The target is an Enterobacterales protein annotated as primosomal protein N' (replication factor Y), a superfamily II helicase, and the sequence here may be a single domain of it. The site combines strands with neighbouring loops rich in proline and acidic residues.

Target: MDAYCPDCQQPMVWRASDRQQGTQHSGNDQYYCEACQRDFLRLALCPECEPPLQVLRACGAENYLCTNGHGLISRSRVVVRYQPQ

Starting antibody Fv: VH: EVQLVESGGGLEQPGGSLRLSCAGSGFTFSESALTWVRQAPGKGLEWVSSIGRSEDSTYYADSVKGRFTISRDNSKNTLYLQMNSLRAEDTAVYYCAKISYGVYSPKDPGDGHVWGQGTTVTVSS VL: DIVMTQSPLSLPVTPGEPASISCRSSQSLLYSVGVNFLDWYLQKSGQSPQLLIYLGSYRFSGVPDRFSGSGSGTDFTLKISRVEAEDVGFYYCMQLLQVSVTFGQGTKLEIK

Predicted starting complex, target first:
């Protein structure tokens, strides 16, 4: 799934996370827009109540959990925010 | 222009009921989580209740649970707070707010963050 | 619920001097480096709260650059580099990591 810059709508380049820092989200969370020369952080939000989703990783799968009672959220329903850094 | 406008405040006696309304405009109402926050005279901000995109996704502060009911009517772009069994400590200005985050837009980096002007509820004998 | 604790609760400041307000949360609000689910508000007398800083450190549109937010995890600071008369009011931190949004107690900033 391609990530598109919210400023210019060009495709962005994924950047590997340098480290885990006790965050709620791990893995493919940082993106770079070459056209804007700007970094963005991918936030995965609950489509029902809007707080951030917990990311669960097991056996090569990535699942999204809403801890406010909405359970597992399919990847296609996740609200994605690309927050400029 | 993104707006929230509250109405329905007034004077009630303890044990009485009021229904607050909040009309939204300038954003996709049905896709937004919405929140009631109150402020007693001379006091700080206190979360009261939130409703998610789904009408069944409702959340309440312990101080109002069982007495207040949040609801929404997306066909009217309106949020409601039904307040029953009112107490003197429910006296406050009640704000309707859109304060959570969604898809980032450079035209609205705060994601349509908005508070209404408030409606006053007074509960006294 | 996540408890938010502000200090000081009363902050008299001489105009032109800096001011600093602390906010601590009972749980980490960190989403990722540079993003914490914490907002700062100013409420002027007789008005609705107005957003100053969002996601920990981002200044909201139209907010003067003398306002800045910093911190991460459980400890956050709002700084005003040079206090002006229009900055008088109550300041609140707010977490929105959880749907049960919670506020700090508020800090009254006033000119002495």
């Amino acid at each position: 799934m391609d990530a598109y810059c919210p400023d210019c709508q060009q495709p962005m380049v994924w950047r590997a996370s340098d480290r885990q820092q006790g965050t709620q989200h791990s893995g493919n969370d940082q993106y770079y827009c070459e056209a804007c020369q700007r970094d963005f952080l991918r936030l995965a939000l609950c489509p029902e109540c809007e707080p951030p989703l917990q990311v669960l990783r097991a056996c090569g799968a990535e699942n999204y959990l809403c801890t406010n009672g909405h359970g597992l959220i399919s990847r296609s329903r996740v609200v994605v925010r690309y927050q400029p850094q | 222009e993104v707006q929230l406008v509250e109405s329905g405040g007034g004077l009630e006696q303890p044990g009485g009921s009021l229904r607050l309304s909040c009309a939204g405009s300038g954003f996709t109402f049905s896709e937004s989580a919405l929140t009631w926050v109150r402020q007693a005279p001379g006091k700080g901000l206190e979360w009261v209740s939130s409703i998610g995109r789904s009408e069944d996704s409702t959340y309440y502060a312990d101080s109002v649970k069982g007495r207040f009911t949040i609801s929404r009517d997306n066909s009217k772009n309106t949020l409601y707070l039904q307040m029953n069994s009112l107490r003197a400590e429910d006296t406050a200005v009640y704000y309707c707010a859109k304060i959570s985050y969604g898809v980032y837009s450079p035209k609205d980096p705060g994601d349509g963050h908005v508070w209404g002007q408030g409606t006053t509820v007074t509960v006294s004998s | 619920d996540i408890v938010m604790t502000q200090s000081p609760l009363s902050l008299p400041v001489t105009p032109g001097e800096p001011a600093s307000i602390s906010c601590r949360s009972s749980q980490s609000l960190l989403y990722s480096v540079g993003v914490n689910f914490l907002d700062w508000y100013l409420q002027k007398s007789g008005q609705s709260p107005q957003l100053l800083i969002y996601l920990g450190s981002y200044r909201f549109s139209g907010v003067p650059d003398r306002f800045s937010g910093s911190g991460s995890g459980t400890d956050f600071t709002l700084k005003i580099s040079r206090v002006e008369a229009e900055d008088v009011g109550f300041y609140y931190c707010m977490q929105l990591l959880q749907v049960s949004v919670t506020f700090g107690q508020g800090t009254k900033l006033e000119i002495k």

Numbering runs sequentially along each chain. Binder residues are labelled VH or VL, and unlabelled residues belong to the target. At the outset, VH meets Glu48, Glu50, Asn68, His70 and Arg81, while VL covers Leu41, Leu43, Leu45 and Pro52. Every structure is a prediction, and every change in binding is computed from those structures, not measured. Each step edits the parent, the best design so far.

The first step puts aspartate in place of VH Gly102, and predicted binding gets much worse. In the parent, this CDR-H3 glycine hydrogen-bonds to Arg81 through its backbone. The variant has no reliable pose, so a nearby arginine does not seem enough to make an acid welcome here.

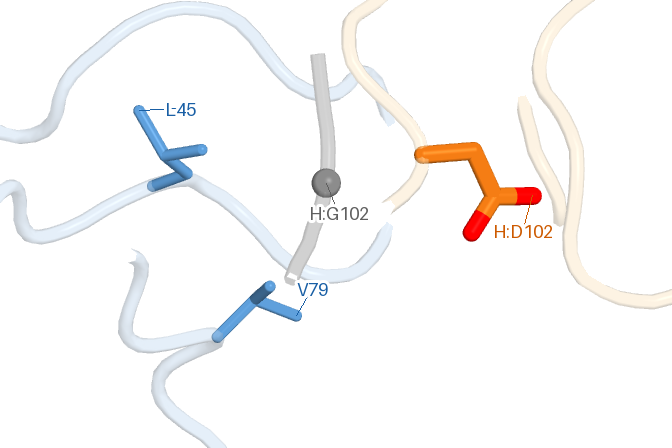
Aspartate (orange) in place of VH Gly102 (gray), overlaid on the parent's pose with target Leu45 and Val79 (blue). Only one of the repeated predictions is pictured each time, with dashes for its possible hydrogen bonds; the description keeps to bonds found in a majority of the models.

For the variant with histidine in place of VH Arg53, the modelled interface binds far worse. The CDR-H2 arginine rests against Glu48 and pairs with it backbone to backbone, whereas the variant cannot be placed with confidence. Histidine has the same backbone groups, which suggests that arginine's length or positive charge matters beside this acidic loop.

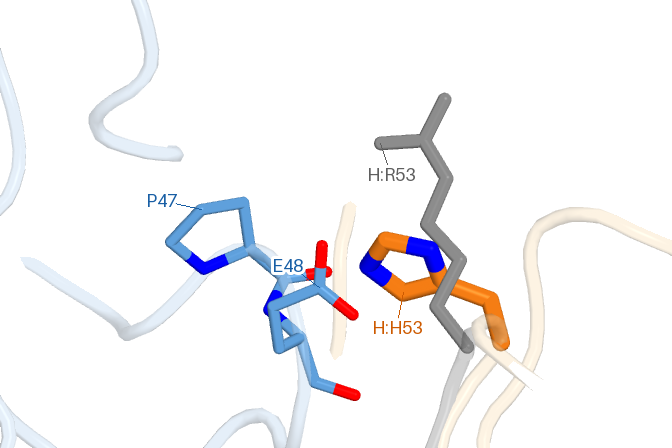
Histidine in place of VH Arg53, overlaid on the parent's pose beside target Pro47 and Glu48.

Flag on asparagine in place of VH Arg53, valine in place of VH Gly102 and asparagine in place of VL Tyr31: a large predicted affinity loss. Besides revisiting both VH positions, this removes a CDR-L1 tyrosine that lies against His25, Leu43 and Pro52 and hydrogen-bonds to the Ala44 backbone. No dependable pose emerges, and the effects cannot be separated.

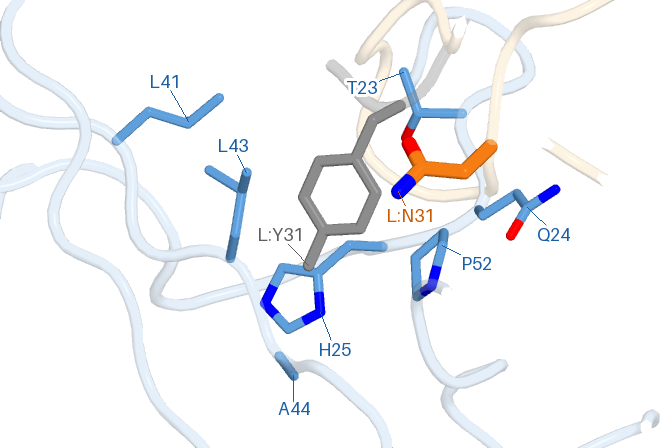
Asparagine in place of VL Tyr31, overlaid on the parent's pose near target His25, Leu43, Ala44 and Pro52.

With asparagine in place of VH Ser32, glutamate in place of VH Arg53 and asparagine in place of VH Tyr59, the binder's predicted hold loosens sharply. The serine only grazes Glu50, but the tyrosine leans on Asn68 and bonds to its backbone. A glutamate beside Glu48 could be repelled, though without a credible pose that remains a guess.

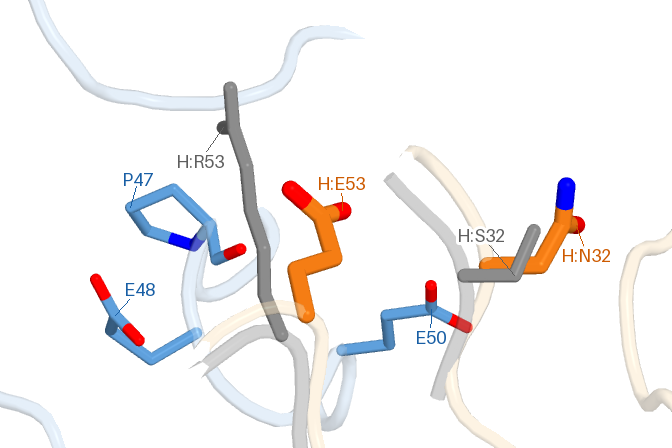
Glutamate in place of VH Arg53 and asparagine in place of VH Ser32, overlaid on the parent's pose near target Glu48 and Glu50.

Here arginine in place of VH Tyr101 raises predicted binding. The tyrosine sits against Arg81, while the arginine lies along Leu45 and Pro51. Its long aliphatic stem plausibly suits those nonpolar residues, and its charge may suit the acidic loop, although no salt bridge appears. Hydrogen bonds form from VH Val103 to Gln83, VL Tyr58 to Gln85 and VL Val99 to Asn68, while VH Gly102 loses its bond to Arg81. This variant becomes the parent.

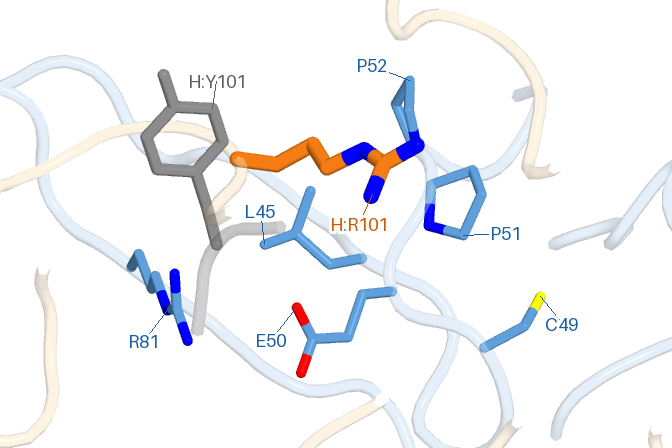
Arginine in place of VH Tyr101, with target Leu45, Glu50, Pro51 and Arg81.

For the variant with asparagine in place of VH Ser32, glutamate in place of VL Leu97 and leucine in place of VL Val99, binding is expected to deteriorate badly. The parent's CDR-L3 sets the leucine against Pro52 and the valine against Asn68. The variant finds no convincing pose. A charge facing the proline ring is one possible cause, but no edit is isolated.

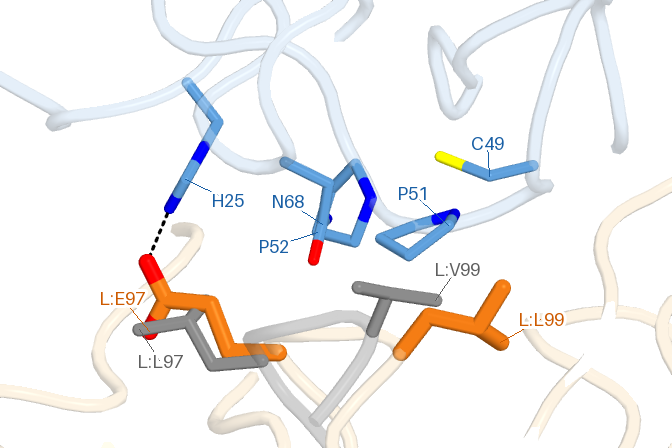
Leucine in place of VL Val99 and glutamate in place of VL Leu97, with target Pro51, Pro52 and Asn68.

Now, when it comes to tyrosine in place of VH Arg101 and aspartate in place of VL Tyr31, predicted binding gets much worse. The first edit undoes the arginine's gain. The second removes a ring that touches Leu43 and Pro52 and bonds to the Arg42 and Ala44 backbone. The variant has no reliable pose yet differs from the starting design only by the aspartate, which points to that edit.

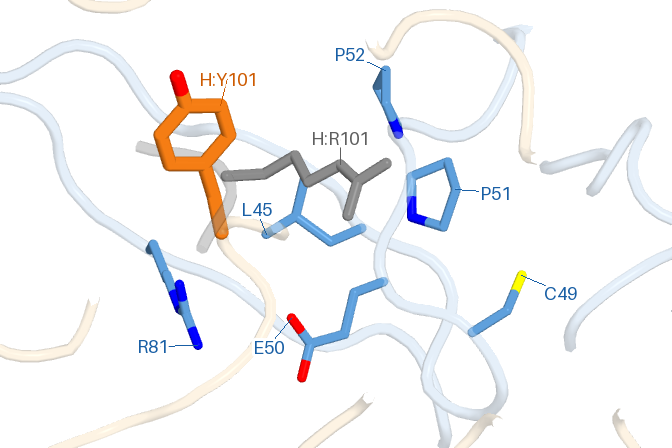
Tyrosine in place of VH Arg101, overlaid on the parent's pose near target Leu45, Pro51 and Arg81.

For the variant with alanine in place of VH Ile99, leucine in place of VL Phe37 and proline in place of VL Gln98, the modelled interface binds worse. The binder adopts a different pose, where the proline makes a backbone contact with Cys59 and the alanine brushes Ala61. The phenylalanine's packing against Pro52 is gone, and the leucine finds no lasting partner. The new arrangement apparently offers less than the old.

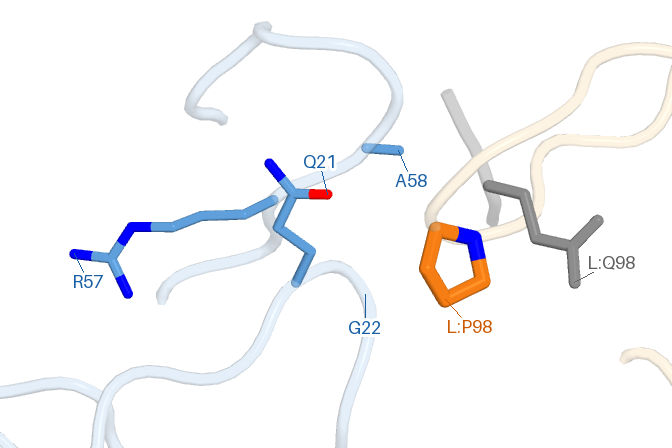
Proline in place of VL Gln98, with the parent overlaid on the variant's pose near target Gln21, Gly22, Arg57 and Ala58.

Flag on isoleucine in place of VH Ala33, glutamine in place of VH Tyr59 and histidine in place of VL Leu55: a predicted affinity loss. The isoleucine touches Cys49 and Glu50 but lacks alanine's backbone bond to Glu50. The glutamine keeps the bond to Asn68 without the ring's packing or its bond to His70. Histidine adds a hydrogen bond to Gln83, but VH Val103 and VL Tyr54 lose theirs, so the losses seem to outweigh the additions.

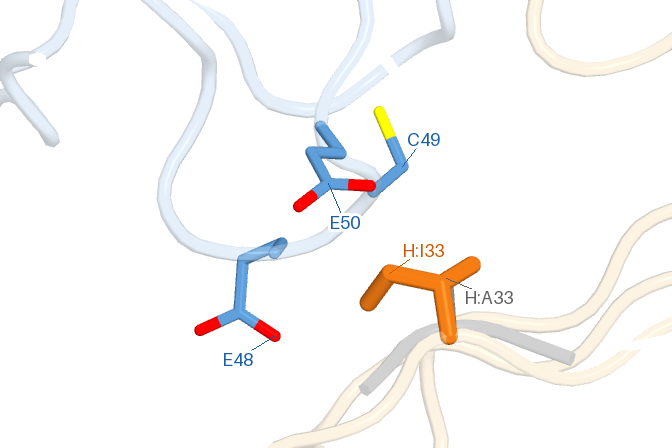
Isoleucine in place of VH Ala33, with target Glu48, Cys49 and Glu50.

With tyrosine in place of VH Ala33 and isoleucine in place of VH Arg101, the computed hold loosens. Again a larger residue at VH 33 reaches Cys49 and gives up the backbone bond to Glu50. The isoleucine lies against Leu45, Glu50 and Pro52. VH Asp108 gains a salt bridge to Arg81, but VL Tyr31 loses its bond to Ala44. Either edit could be responsible.

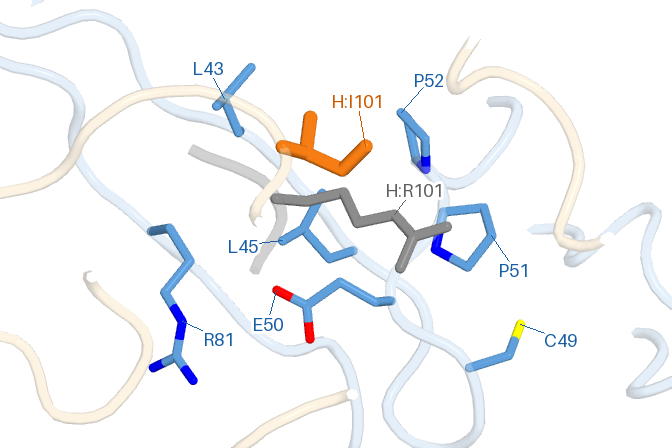
Isoleucine in place of VH Arg101, with target Leu45, Glu50, Pro51 and Pro52.

Here asparagine in place of VH Asp108, threonine in place of VL Val33 and asparagine in place of VL Tyr58 together raise predicted binding. Threonine is about the size of valine, which has no stable contact, but carries a hydroxyl and bonds to the Arg42 backbone. Nearby, VL Tyr31 gains a bond to the Leu53 backbone, and VL Val35 and VL Phe37 settle against Leu43. VL Asn58 gives up the tyrosine's contacts with Gln83 and Gln85, and VH 108 has no steady partner before or after. Closer CDR-L1 contact is a plausible explanation, though no edit is tested alone. All three carry forward.

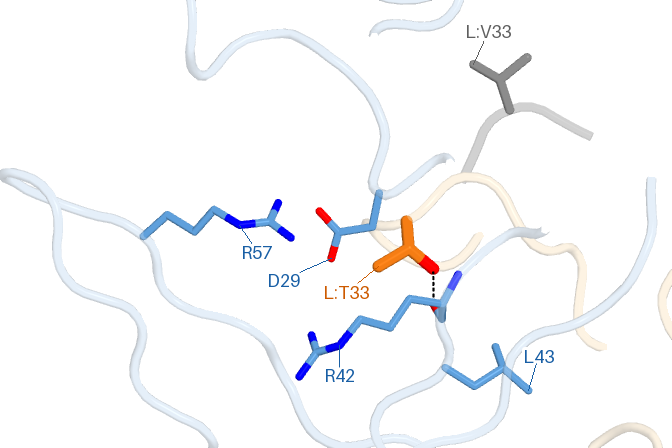
Threonine in place of VL Val33, with the parent overlaid on the variant's pose near target Asp29, Arg42 and Leu43.

For the variant with arginine in place of VH Ser57, leucine in place of VH Val103 and phenylalanine in place of VL Tyr54, binding is expected to deteriorate severely. In the parent, the serine bonds to His70, the valine's backbone bonds to Gln83, and the framework tyrosine skims Gln83 and Pro84. Extra bulk at either VH position might crowd the interface, but there is no trustworthy pose to show it.

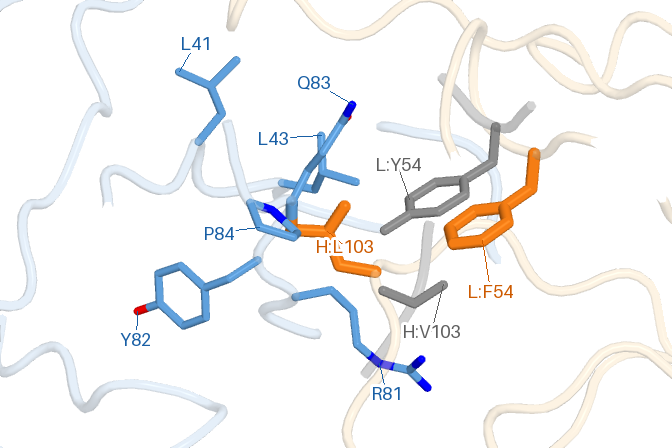
Leucine in place of VH Val103 and phenylalanine in place of VL Tyr54, with target Arg81, Gln83 and Pro84.

Now, when it comes to leucine in place of VH Lys107, predicted binding gets worse. The lysine has no lasting contact, whereas the leucine lies against Asp7, Cys8 and Gln9, and VH Ala33 regains its backbone bond to Glu50. These added contacts do not explain the loss. The lysine may contribute through its charge or the shape of the loop.

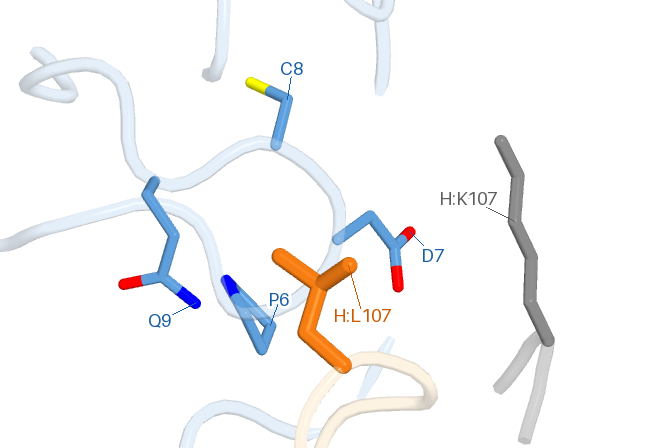
Leucine in place of VH Lys107, with the parent overlaid on the variant's pose near target Asp7, Cys8 and Gln9.

For the variant with serine in place of VH Gly102 and alanine in place of VH Pro106, the modelled interface binds better. The glycine only grazes Gln83, while the serine rests against Arg81. The alanine drops the proline's contacts with Pro6 and Asp7, but VH Tyr104 now touches and hydrogen-bonds to Asp7, and VH Ser100 bonds to Glu50. Backbone bonds from VH Arg101 to Arg81 and VH Val103 to Gln83 disappear. CDR-H3 seems to resettle as a whole, and both edits pass into the parent.

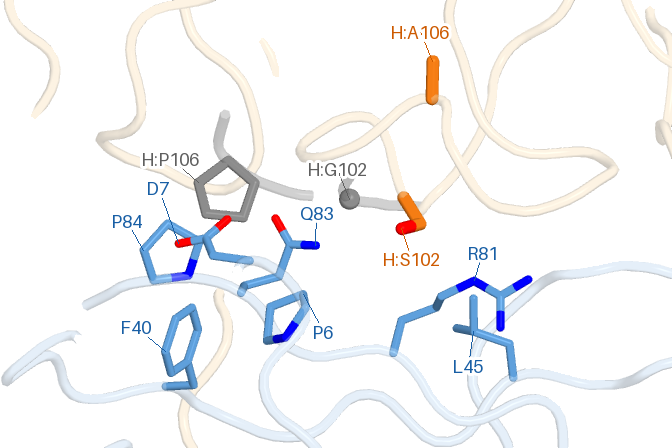
Serine in place of VH Gly102 and alanine in place of VH Pro106, with target Pro6, Asp7, Arg81 and Gln83.

Flag on valine in place of VH Ser102: a large predicted affinity loss. Valine still meets Arg81 and also reaches Gln83, but VH Ser100 and VH Arg101 lose their hydrogen bonds to Glu50. New backbone bonds from VH Ala33 and VH Val103 do not compensate. A branched, nonpolar side chain probably shifts this stretch of CDR-H3 away from Glu50.

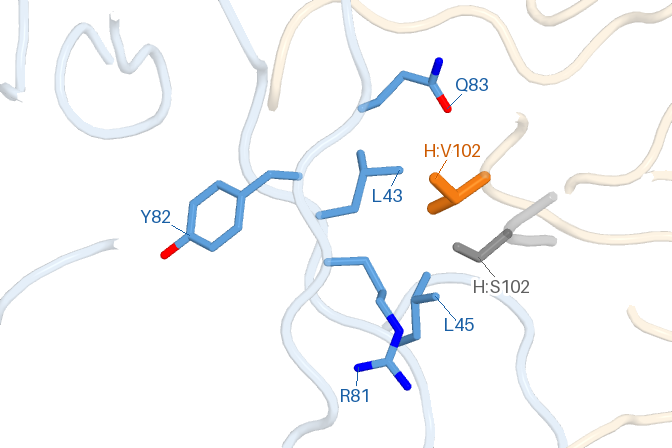
Valine in place of VH Ser102, with target Leu45, Arg81 and Gln83.

With threonine in place of VH Ser100 and phenylalanine in place of VL Tyr31, the predicted hold loosens greatly. Both edits are conservative, yet both cost hydrogen bonds. Threonine hardly reaches Glu50, and phenylalanine stays against Pro52 and Leu53 but has no hydroxyl for the Ala44 and Leu53 backbone. VL Thr33 also loses its bond to Arg42, and VH Arg53 comes close to the like-charged Arg77. Each edit's share is unknown.

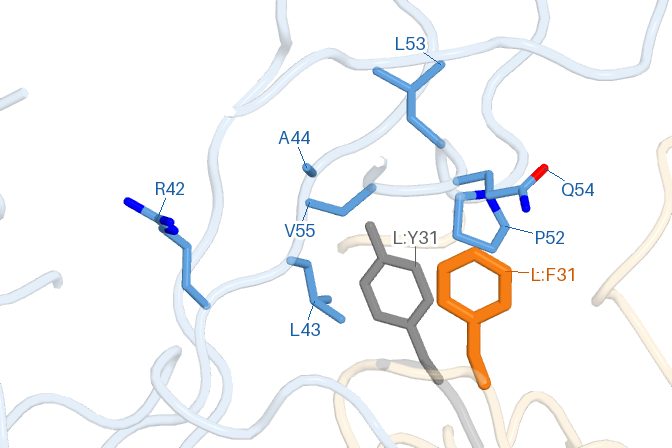
Phenylalanine in place of VL Tyr31, with target Leu43, Ala44, Pro52 and Leu53.

Here arginine in place of VH Gly52 and phenylalanine in place of VL Leu97 lower predicted binding steeply. The glycine lightly touches Glu48 and Cys49, as the leucine does Pro51 and Pro52. The variant cannot be placed reliably, which hints that light contact need not mean room for a larger side chain.

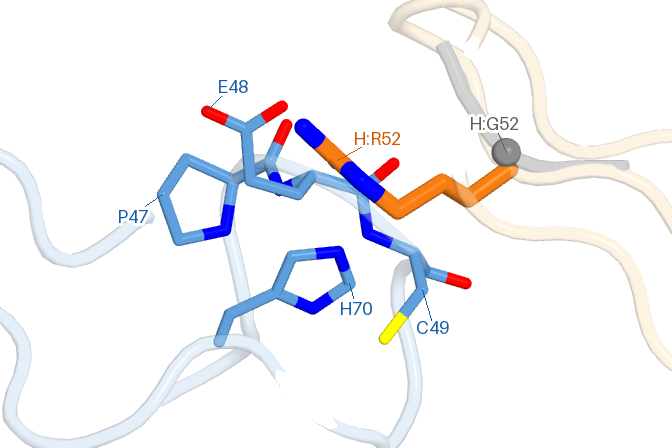
Arginine in place of VH Gly52, overlaid on the parent's pose near target Glu48, Cys49 and His70.

For the variant with valine in place of VH Arg101, binding is expected to deteriorate sharply. Valine touches Leu45, Glu50 and Pro51 as arginine does, but lacks its backbone bond to Glu50. VH Tyr104 loses its bonds to Asp7 and Arg38, although VH Ser105 picks up Asp7 and VH Ala33 picks up Glu50. Nonpolar contact alone seems insufficient, and arginine's length or charge may help position the loop.

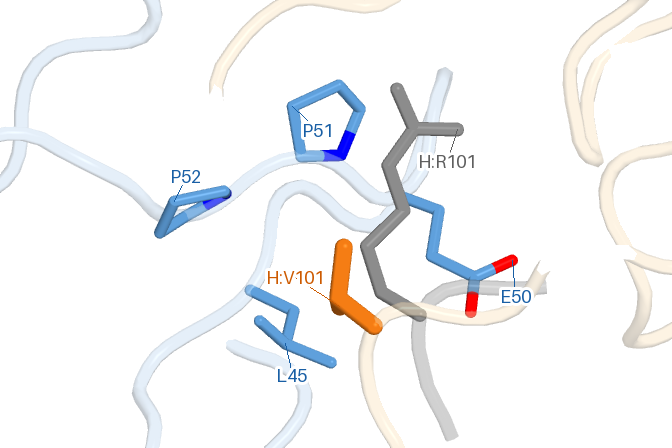
Valine in place of VH Arg101, with target Leu45, Glu50, Pro51 and Pro52.

The best design overall carries VH Arg101, VH Ser102, VH Ala106, VH Asn108, VL Thr33 and VL Asn58. It is predicted to bind far better than the start, and its interface is modelled with confidence.

Final design: VH: EVQLVESGGGLEQPGGSLRLSCAGSGFTFSESALTWVRQAPGKGLEWVSSIGRSEDSTYYADSVKGRFTISRDNSKNTLYLQMNSLRAEDTAVYYCAKISRSVYSAKNPGDGHVWGQGTTVTVSS VL: DIVMTQSPLSLPVTPGEPASISCRSSQSLLYSTGVNFLDWYLQKSGQSPQLLIYLGSNRFSGVPDRFSGSGSGTDFTLKISRVEAEDVGFYYCMQLLQVSVTFGQGTKLEIK

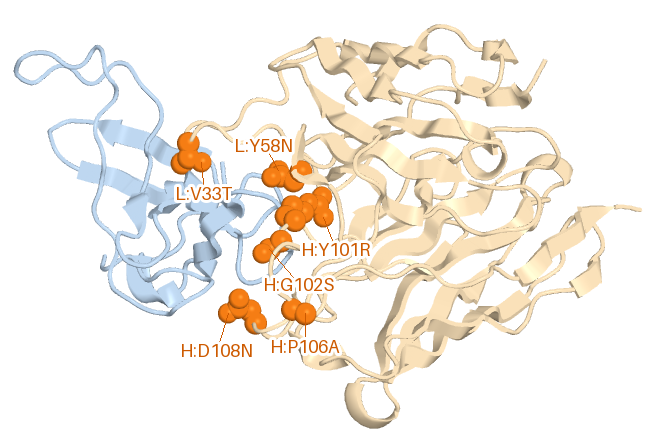
The whole final complex, with the target pale blue, the binder pale orange and the side chains that differ from the start as orange spheres.

The predictions favor a binder that holds the loop from Pro47 to Leu53 with both chains. In CDR-H3, they favor serine at VH 100 to bond with Glu50, and arginine at VH 101 to lie along Leu45, Glu50 and Pro51. That arginine is the only gain traced to a single edit. VH 102 does best when small, with serine favored alongside alanine at VH 106. VH Tyr104 reaches Asp7 and Arg38, while Arg81 is met by VH Ser102, VH Asn108 and a salt bridge from VH Asp111. In CDR-H2, the favored residues are VH Arg53 at the Pro47 and Glu48 backbone, VH Ser57 at His70 and VH Tyr59 at Asn68.

On VL, the predictions favor nonpolar cover combined with hydroxyls that reach the target's backbone. VL Val35 and VL Phe37 cover the Leu41, Leu43 and Pro52 patch, VL Thr33 bonds to Arg42, and VL Tyr31 supplies both ring and hydroxyl.

The clearest things to avoid are aspartate or valine at VH 102, valine at VH 101, histidine at VH 53 and leucine at VH 107. Combined edits also argue, less directly, against enlarging VH Ala33 or VH Gly52 and against replacing VL Tyr31 or VL Leu97. Across these models, added packing is generally a poor trade for the hydrogen bonds to Glu50 and the target's backbone.